Tuning an antibody against peptidyl-tRNA hydrolase

The starting design is an antibody Fv that sits against a mostly helical face of peptidyl-tRNA hydrolase from Thermoplasma acidophilum. All structures and binding changes here are computed, not measured, and reflect how a structure prediction model rates each interface.

Target: MVKKMVIAVRKDLDMGKGKIAAQVAHAAVTCAIRSMKINRDVFNEWYDEGQRKIVVKVNDLDEIMEIKRMADSMGIVNEIVQDRGYTQVEPGTITCIGLGPDEEEKLDKITGKYKLL

Starting design: VH: EVQLVQSGAEVKKPGASVKVSCKASGYTFTNYTMHWVRQAPGQGLEWIGGILPFADFTKYRQKFQGRVTMTADTSTSTVYMELSSLRSEDTAVYYCARDRYDLRDYSSGFGLDVWGQGTLVTVSS VL: DVQVTQSPSSLSASVGDRVTITCRSSQSIEDSDGNRYLSWYLHKPGKAPQLLIYEASIRESGVPDRFSGSGSGTDFTLTISSLQPEDFATYYCMQTLLAIGTFGQGTKVEIK

Co-folded model of the target and the binder:
């Protein structure tokens, strides 16, 4: 089965390109580390296949939480990213969620409806 | 009131298949995972797998992979578990159980909060 | 797969005793958000199991407050603060990390 990682980014926060890139990178690293620990065989396949990553956009926090609930119910590694170094927005603002790596078909059931960033 | 009502007891020969039904009522059927759990005589509880009807998604314990199939009929709010190639060690009481985790409620947590009455499946020559 | 071991396998206690049952998983069943994928059940012969505790420490509605759960990571505890006659049963913990369930082997609590 083809493996991928999907990161869903909130578009309602109006983040600049550099901020988005940093948040996505954080999600990717955290998901990869977690998967190495608790989902090793899937991680190894994804890593060896070239570490495919897809970034999609979601409208708001409610969509992040919907994604998280689906991922939890389907046993997909997922990691919410909070902005820790932002001084002009409340600390702990959720910016994105990383999913996987996992089977493309499982991830598509959750994120297939969202547009690419 | 949330209720899970299972089909009646079954007696089977080795090598046959059994299909147990679990009819749900009193809640939004598709929002919740349904689990199947069994208990053989003198043994503890054993998780078999689960189905999330909203996503048509199933997950099975590895030892049952290839012998178990779970399906859901949303029009009747019924989940089915079919176990094939039956052996004497498959003799058990089989339970369906709802997971309390609601896809529409981010504050809900996991746990098997509602159980069916159990279905005795006996496999004997 | 995550293994789950309960201790003790059985115990005898008197009404009014404090009873402690432990559950250990082979790896952490806590996620980075602090969610703990552990639940506790009570099971009596001839009846369906009953959920007591979910998310390691949250009591299910209608469960008496003498039942409490605690723990994190790999080590979890169910405590019955004052054992009642209706509490003789077999108790199970269950982990559900990555939507794969594993029950402990059970702890039989017998009233002296």
């Amino acid at each position: 089965m083809v493996k991928k990682m999907v990161i869903a980014v909130r578009k309602d926060l109006d983040m600049g390109k550099g901020k988005i890139a940093a948040q996505v990178a954080h999600a990717a690293v955290t998901c990869a580390i977690r998967s190495m620990k608790i989902n090793r065989d899937v991680f190894n396949e994804w890593y060896d296949e070239g570490q495919r990553k897809i970034v999609v956009k979601v409208n708001d926090l409610d969509e992040i939480m919907e994604i998280k609930r689906m991922a939890d119910s389907m046993g997909i590694v997922n990691e919410i990213v909070q902005d820790r170094g932002y001084t002009q927005v409340e600390p702990g603002t959720i910016t994105c969620i990383g999913l996987g790596p996992d089977e493309e078909e499982k991830l598509d059931k959750i994120t297939g409806k969202y547009k690419l960033l | 009131e949330v209720q899970l009502v299972q089909s009646g007891a079954e007696v089977k020969k080795p090598g046959a298949s059994v299909k147990v039904s679990c009819k749900a009522s009193g809640y939004t059927f598709t929002n919740y995972t349904m689990h199947w759990v069994r208990q053989a005589p003198g043994q503890g509880l054993e998780w078999i797998g689960g189905i999330l009807p909203f996503a048509d998604f199933t997950k099975y314990r590895q030892k049952f992979q290839g012998r178990v199939t779970m399906t859901a009929d949303t029009s009747t709010s019924t989940v089915y578990m079919e176990l094939s190639s039956l052996r004497s060690e498959d003799t058990a009481v089989y339970y369906c159980a709802r997971d309390r985790y609601d896809l529409r409620d981010y504050s809900s947590g996991f746990g098997l909060d509602v159980w069916g009455q159990g279905t005795l499946v006996t496999v004997s020559s | 797969d995550v293994q789950v071991t309960q201790s003790p396998s059985s115990l005898s206690a008197s009404v009014g005793d404090r009873v402690t049952i432990t559950c250990r998983s082979s790896q952490s069943i806590e996620d980075s958000d602090g969610n703990r994928y552990l639940s506790w059940y009570l099971h009596k012969p001839g009846k369906a199991p009953q959920l007591l505790i979910y998310e390691a420490s949250i009591r299910e509605s209608g469960v008496p407050d003498r039942f409490s759960g605690s723990g994190s990571g790999t080590d979890f505890t169910l405590t019955i603060s004052s054992l009642q006659p209706e509490d003789f049963a077999t108790y199970y913990c269950m982990q559900t990390l990555l939507a794969i369930g594993t029950f402990g082997q059970g702890t039989k609590v017998e009233i002296k």

Antibody residues carry H: or L: for the heavy or light chain and are numbered sequentially along each; target residues have no prefix. In CDR-H3, H:Y101, H:L103 and H:Y106 line the helix bearing M65, R69, M70 and D72. CDR-H2 meets M70, M74, K106 and K109. In CDR-L3, L:L97 and L:L98 rest against I38, while CDR-L1 makes polar contacts with R34, K68 and E79. Each variant is compared with the parent sequence, the best design so far.

1. What happens with H:N31D and H:A55L? Predicted binding is essentially unchanged, so the parent sequence stays. Neither residue at H:31 has a stable target contact. H:L55 keeps alanine's backbone hydrogen bond to K109 and adds hydrophobic contact with M70 and M74, but the extra packing brings no evident gain.

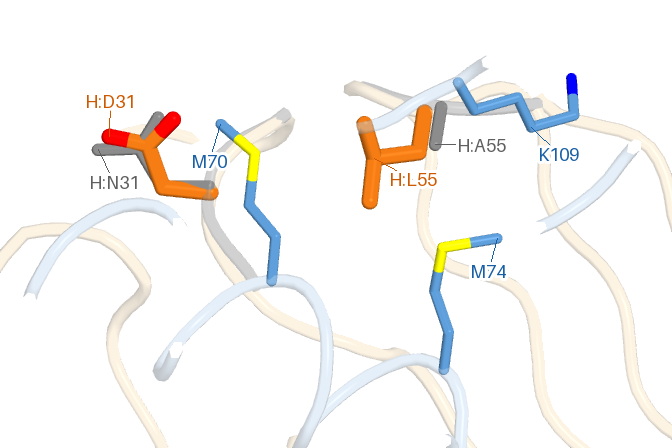
H:A55L and H:N31D are shown with M70, M74 and K109, with old side chains gray, new ones orange and target residues blue. These views use one predicted model apiece and draw its polar contacts as dashes; the text counts only contacts that most of the models share.

2. How do H:R104Y and L:N35D fare? The calculation disfavors them, and both are dropped. H:R104 only grazes R69, whereas tyrosine lies against E66 and hydrogen-bonds to it; L:35 has no lasting contact either way. Elsewhere, the CDR-H3 backbone bonds to R69 rearrange and L:D33 loses its salt bridge with K68, shifts that may outweigh the new contact.

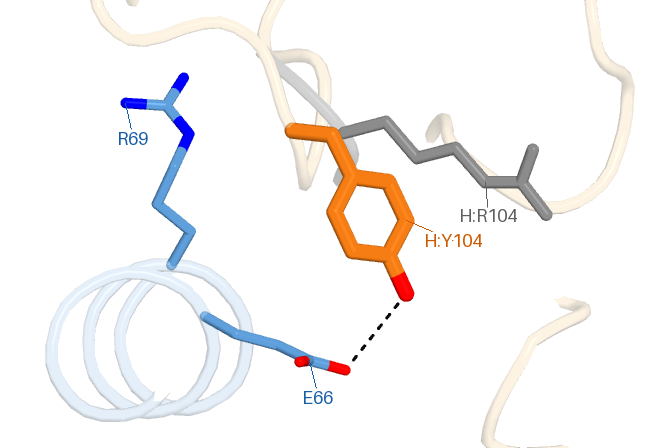
H:R104Y is shown with E66 and R69.

3. What about L:E60A with L:L98G? This variant is far less likely to bind, by the model, and is discarded. In the parent sequence, L:E60 has no stable contact, while L:L98 nestles against I38, N39 and G75. The variant cannot be placed reliably. Losing the leucine side chain is a plausible cause, though the pair does not isolate it.

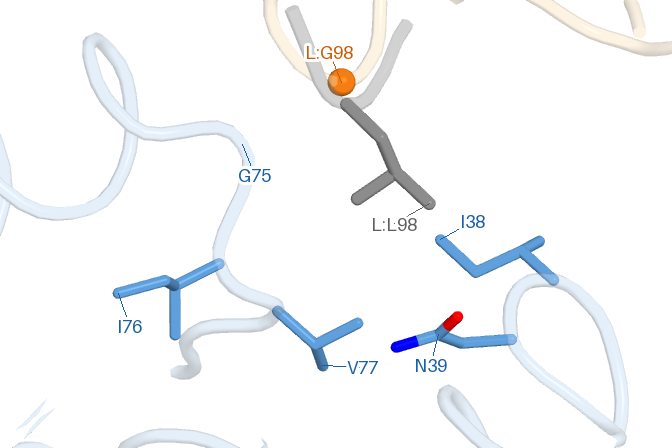
L:L98G is shown with I38, N39 and G75 through V77.

4. What follows from H:T33S and L:D33Q? Predicted binding is improved, and both enter the parent sequence. H:33 makes no consistent contact before or after. At L:33, a salt bridge with K68 gives way to glutamine packing against I80, and L:D31 takes over the bridge. The loop may thus gain packing while keeping its charge pair, but neither replacement can be credited alone.

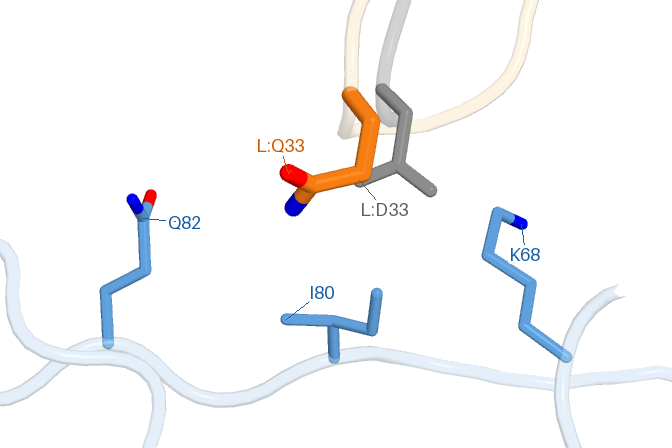
L:D33Q is shown with K68, I80 and Q82.

5. What does H:A55L do alongside H:D102S? The pair is predicted to be neutral and is not kept. Leucine retains the backbone bond to K109 and leans on M74 and K109, while serine, like aspartate, only brushes R69. Again, a larger hydrophobic side chain at H:55 shows no clear advantage.

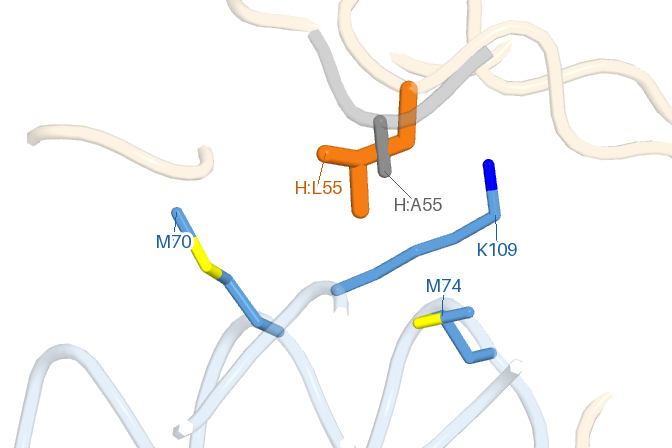
H:A55L is shown with M70, M74 and K109.

6. And if H:D102S comes with L:L97Y? Predicted binding is sharply reduced, so the parent sequence stands. Tyrosine contacts I38 as leucine does, and H:S102 gains a backbone bond to R69. Other polar contacts form in CDR-H3, but H:Y101 loses both its packing and its hydrogen bond with D72. Since H:D102S is tolerated in the previous variant, the bulkier L:Y97 may be shifting the fit.

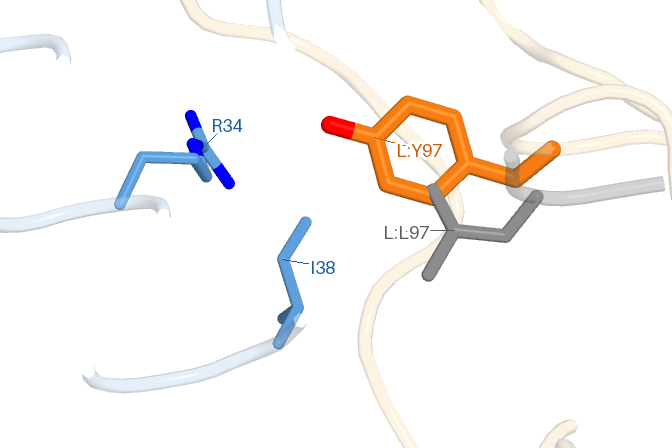
L:L97Y is shown with R34 and I38.

7. How does the model treat H:Y106I with L:A99W? They are predicted to be strongly deleterious and are set aside. Beforehand, H:Y106 lies against D62 and M65, and L:A99 skims D72 through G75; afterward, no dependable arrangement emerges. Tryptophan may be too large for a spot so near the target, though loss of the tyrosine could also contribute.

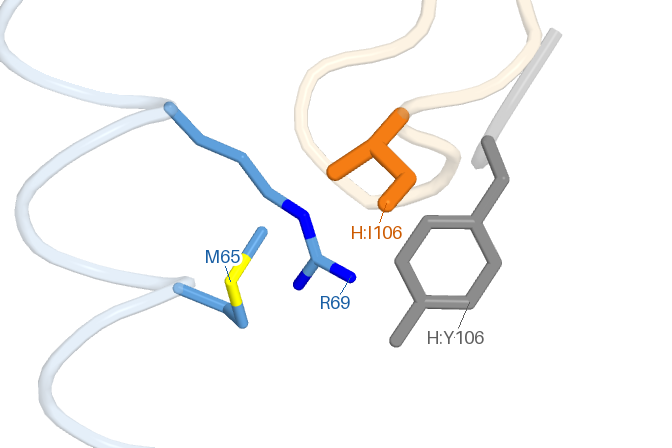
H:Y106I is shown with M65 and R69, with the old binder overlaid on the new pose.

8. What if H:D102S is paired with H:S107K? The calculation slightly favors this variant, which becomes the parent sequence. H:102 still only brushes R69, and neither residue at H:107 engages the target steadily. Elsewhere, H:L52 gains contact with S73 and the bridge from L:D31 to K68 disappears, suggesting that this bridge is dispensable. The contacts do not clearly explain the small gain.

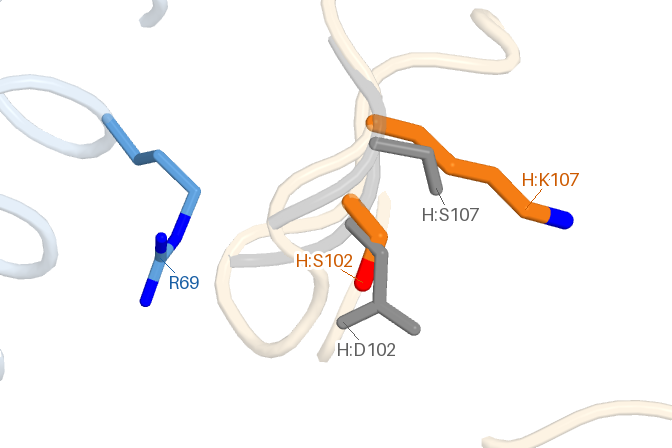
H:D102S and H:S107K are shown with R69.

9. Where do H:F54V and L:N35W lead? Predicted binding is about the same, and neither is retained. Valine gives up most of phenylalanine's contact with M70, while L:35 trades a glancing contact with K68 for one with R69. H:L52 now reaches M70, perhaps compensating for the missing ring.

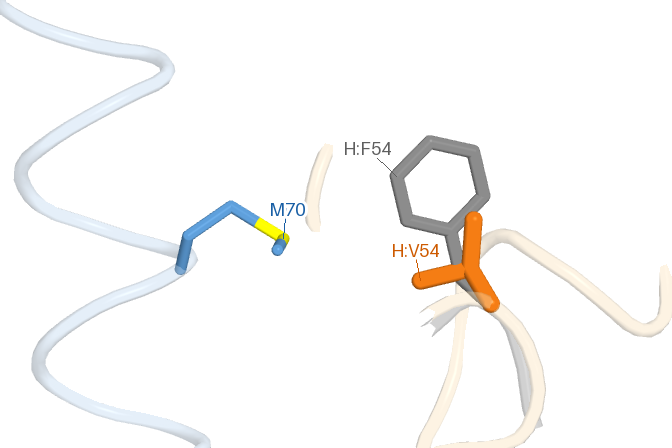
H:F54V is shown with M70.

10. What is the effect of H:S102N and H:Y106N? They are predicted to be neutral, leaving the parent sequence as it is. H:102 stays at the fringe of R69. H:N106 merely grazes R69, giving up tyrosine's hydrogen bond to D62 and packing against M65, while L:D31 regains its bridge to K68. The aromatic ring at H:106 appears nonessential here.

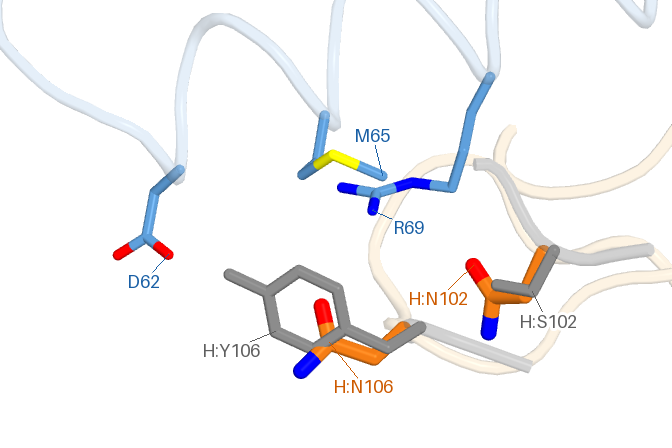
H:Y106N and H:S102N are shown with D62, M65 and R69.

11. What does H:F54K do alone? The variant is slightly more likely to bind, by the model, and becomes the parent sequence. Phenylalanine rests on M70, whereas lysine finds no steady partner, and L:L98 loses a contact with V77. These losses do not explain the gain, but together with H:F54V they suggest that this position needs no large hydrophobic group.

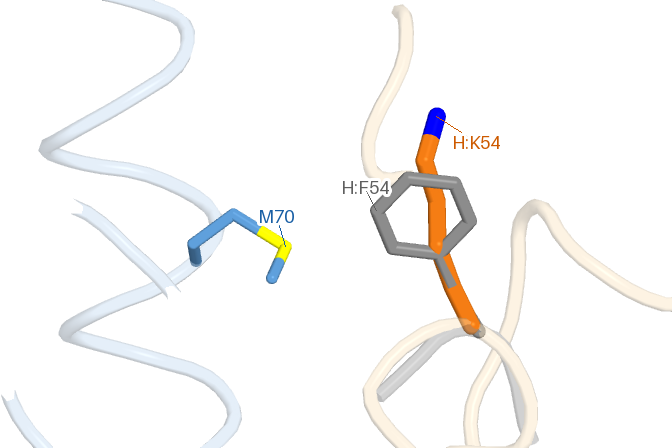
H:F54K is shown with M70.

12. How about H:Y101F with L:Q33D? Predicted binding is reduced, and both are rejected. Phenylalanine still lies against R69 and D72 but lacks the hydroxyl to hydrogen-bond with D72. L:33 exchanges a faint contact with I80 for one with K68, and H:R104 comes close to the similarly charged R69. The lost bond may matter, though reversing the earlier L:33 replacement could too.

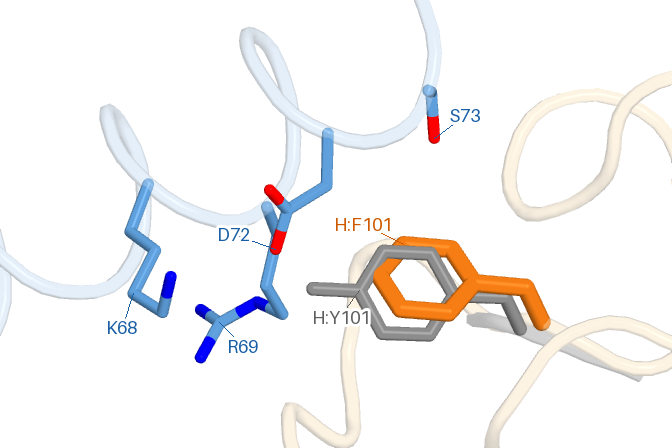
H:Y101F is shown with K68, R69, D72 and S73.

13. What comes of H:R104G and L:L98R? The calculation strongly disfavors them, so neither is adopted. The original arginine only skims R69, while the leucine fits against I38, N39 and G75; the variant has no trustworthy placement. A long, charged side chain may suit the leucine's site poorly, and glycine may also loosen CDR-H3.

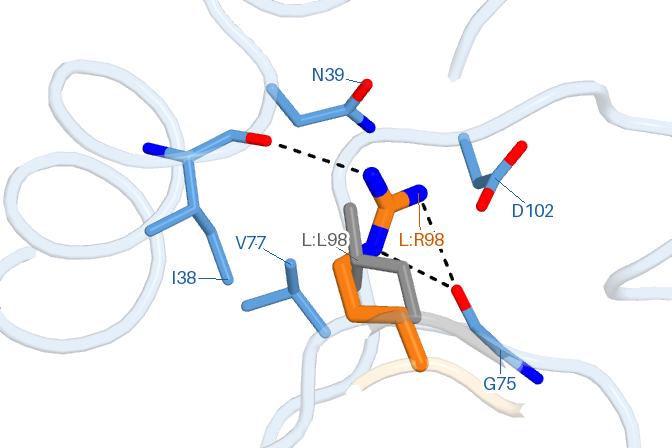
L:L98R is shown with the target's I38, N39, G75, V77 and D102.

14. How do H:F57W and H:D105G compare with the parent sequence? Predicted binding is roughly unchanged, and they are not carried forward. Tryptophan keeps phenylalanine's contacts with M74 and K106 and extends to K109, while H:105 loses its backbone bond to R69. The effects may cancel, or both may be small.

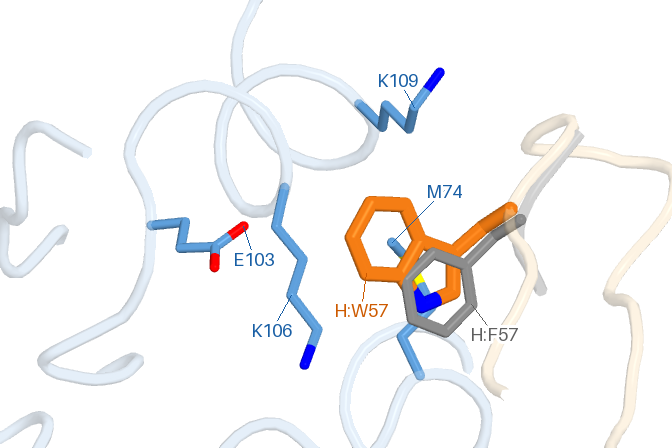
H:F57W is shown with M74, E103, K106 and K109.

15. What results from H:L103W with L:L98N? The pair is predicted to be highly deleterious and is dropped. H:L103 normally lies against R69 and M70, with a backbone bond to R69, and L:L98 covers I38, N39 and G75. With both replaced, the model settles on no reliable complex. Tryptophan may crowd the helix, and polar asparagine may be a poor substitute beside I38.

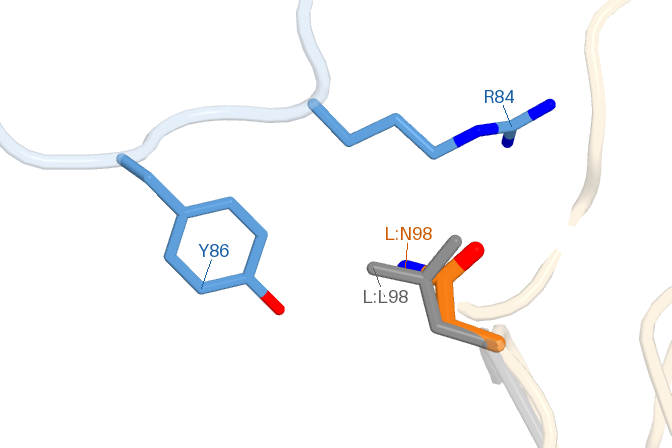
L:L98N is shown with R84 and Y86, with the old binder overlaid on the new pose.

The best design overall is variant 11, carrying H:T33S, H:F54K, H:D102S, H:S107K and L:D33Q. By the model, it is far more likely to bind than the starting design, and its interface is confidently predicted.

Final design: VH: EVQLVQSGAEVKKPGASVKVSCKASGYTFTNYSMHWVRQAPGQGLEWIGGILPKADFTKYRQKFQGRVTMTADTSTSTVYMELSSLRSEDTAVYYCARDRYSLRDYKSGFGLDVWGQGTLVTVSS VL: DVQVTQSPSSLSASVGDRVTITCRSSQSIEDSQGNRYLSWYLHKPGKAPQLLIYEASIRESGVPDRFSGSGSGTDFTLTISSLQPEDFATYYCMQTLLAIGTFGQGTKVEIK

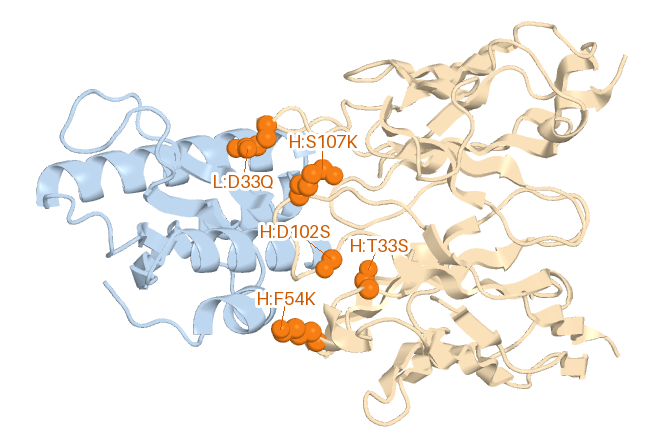
The final complex is shown with the target pale blue, the binder pale orange and side chains that differ from the start as orange spheres.

What, then, does this target want? The predictions favor leucines at L:97 and L:98 against the I38 patch. Every variant that alters either fares far worse, although each carries a second replacement. Along the R69 to D72 helix, they favor keeping tyrosine at H:101, with its hydrogen bond to D72, and leucine at H:103, with its backbone bond to R69. Either phenylalanine or tryptophan at H:57 covers M74 and K106. In CDR-L1, the favored designs carry glutamine at L:33, and the best retains hydrogen bonds to R34 and E79.

Positions H:54, H:55 and H:102 tolerate varied side chains, and added contacts alone do not ensure better predicted binding. The predictions argue against glycine, charged or polar residues at L:98 and, more tentatively, against large aromatics at L:97, L:99 and H:103.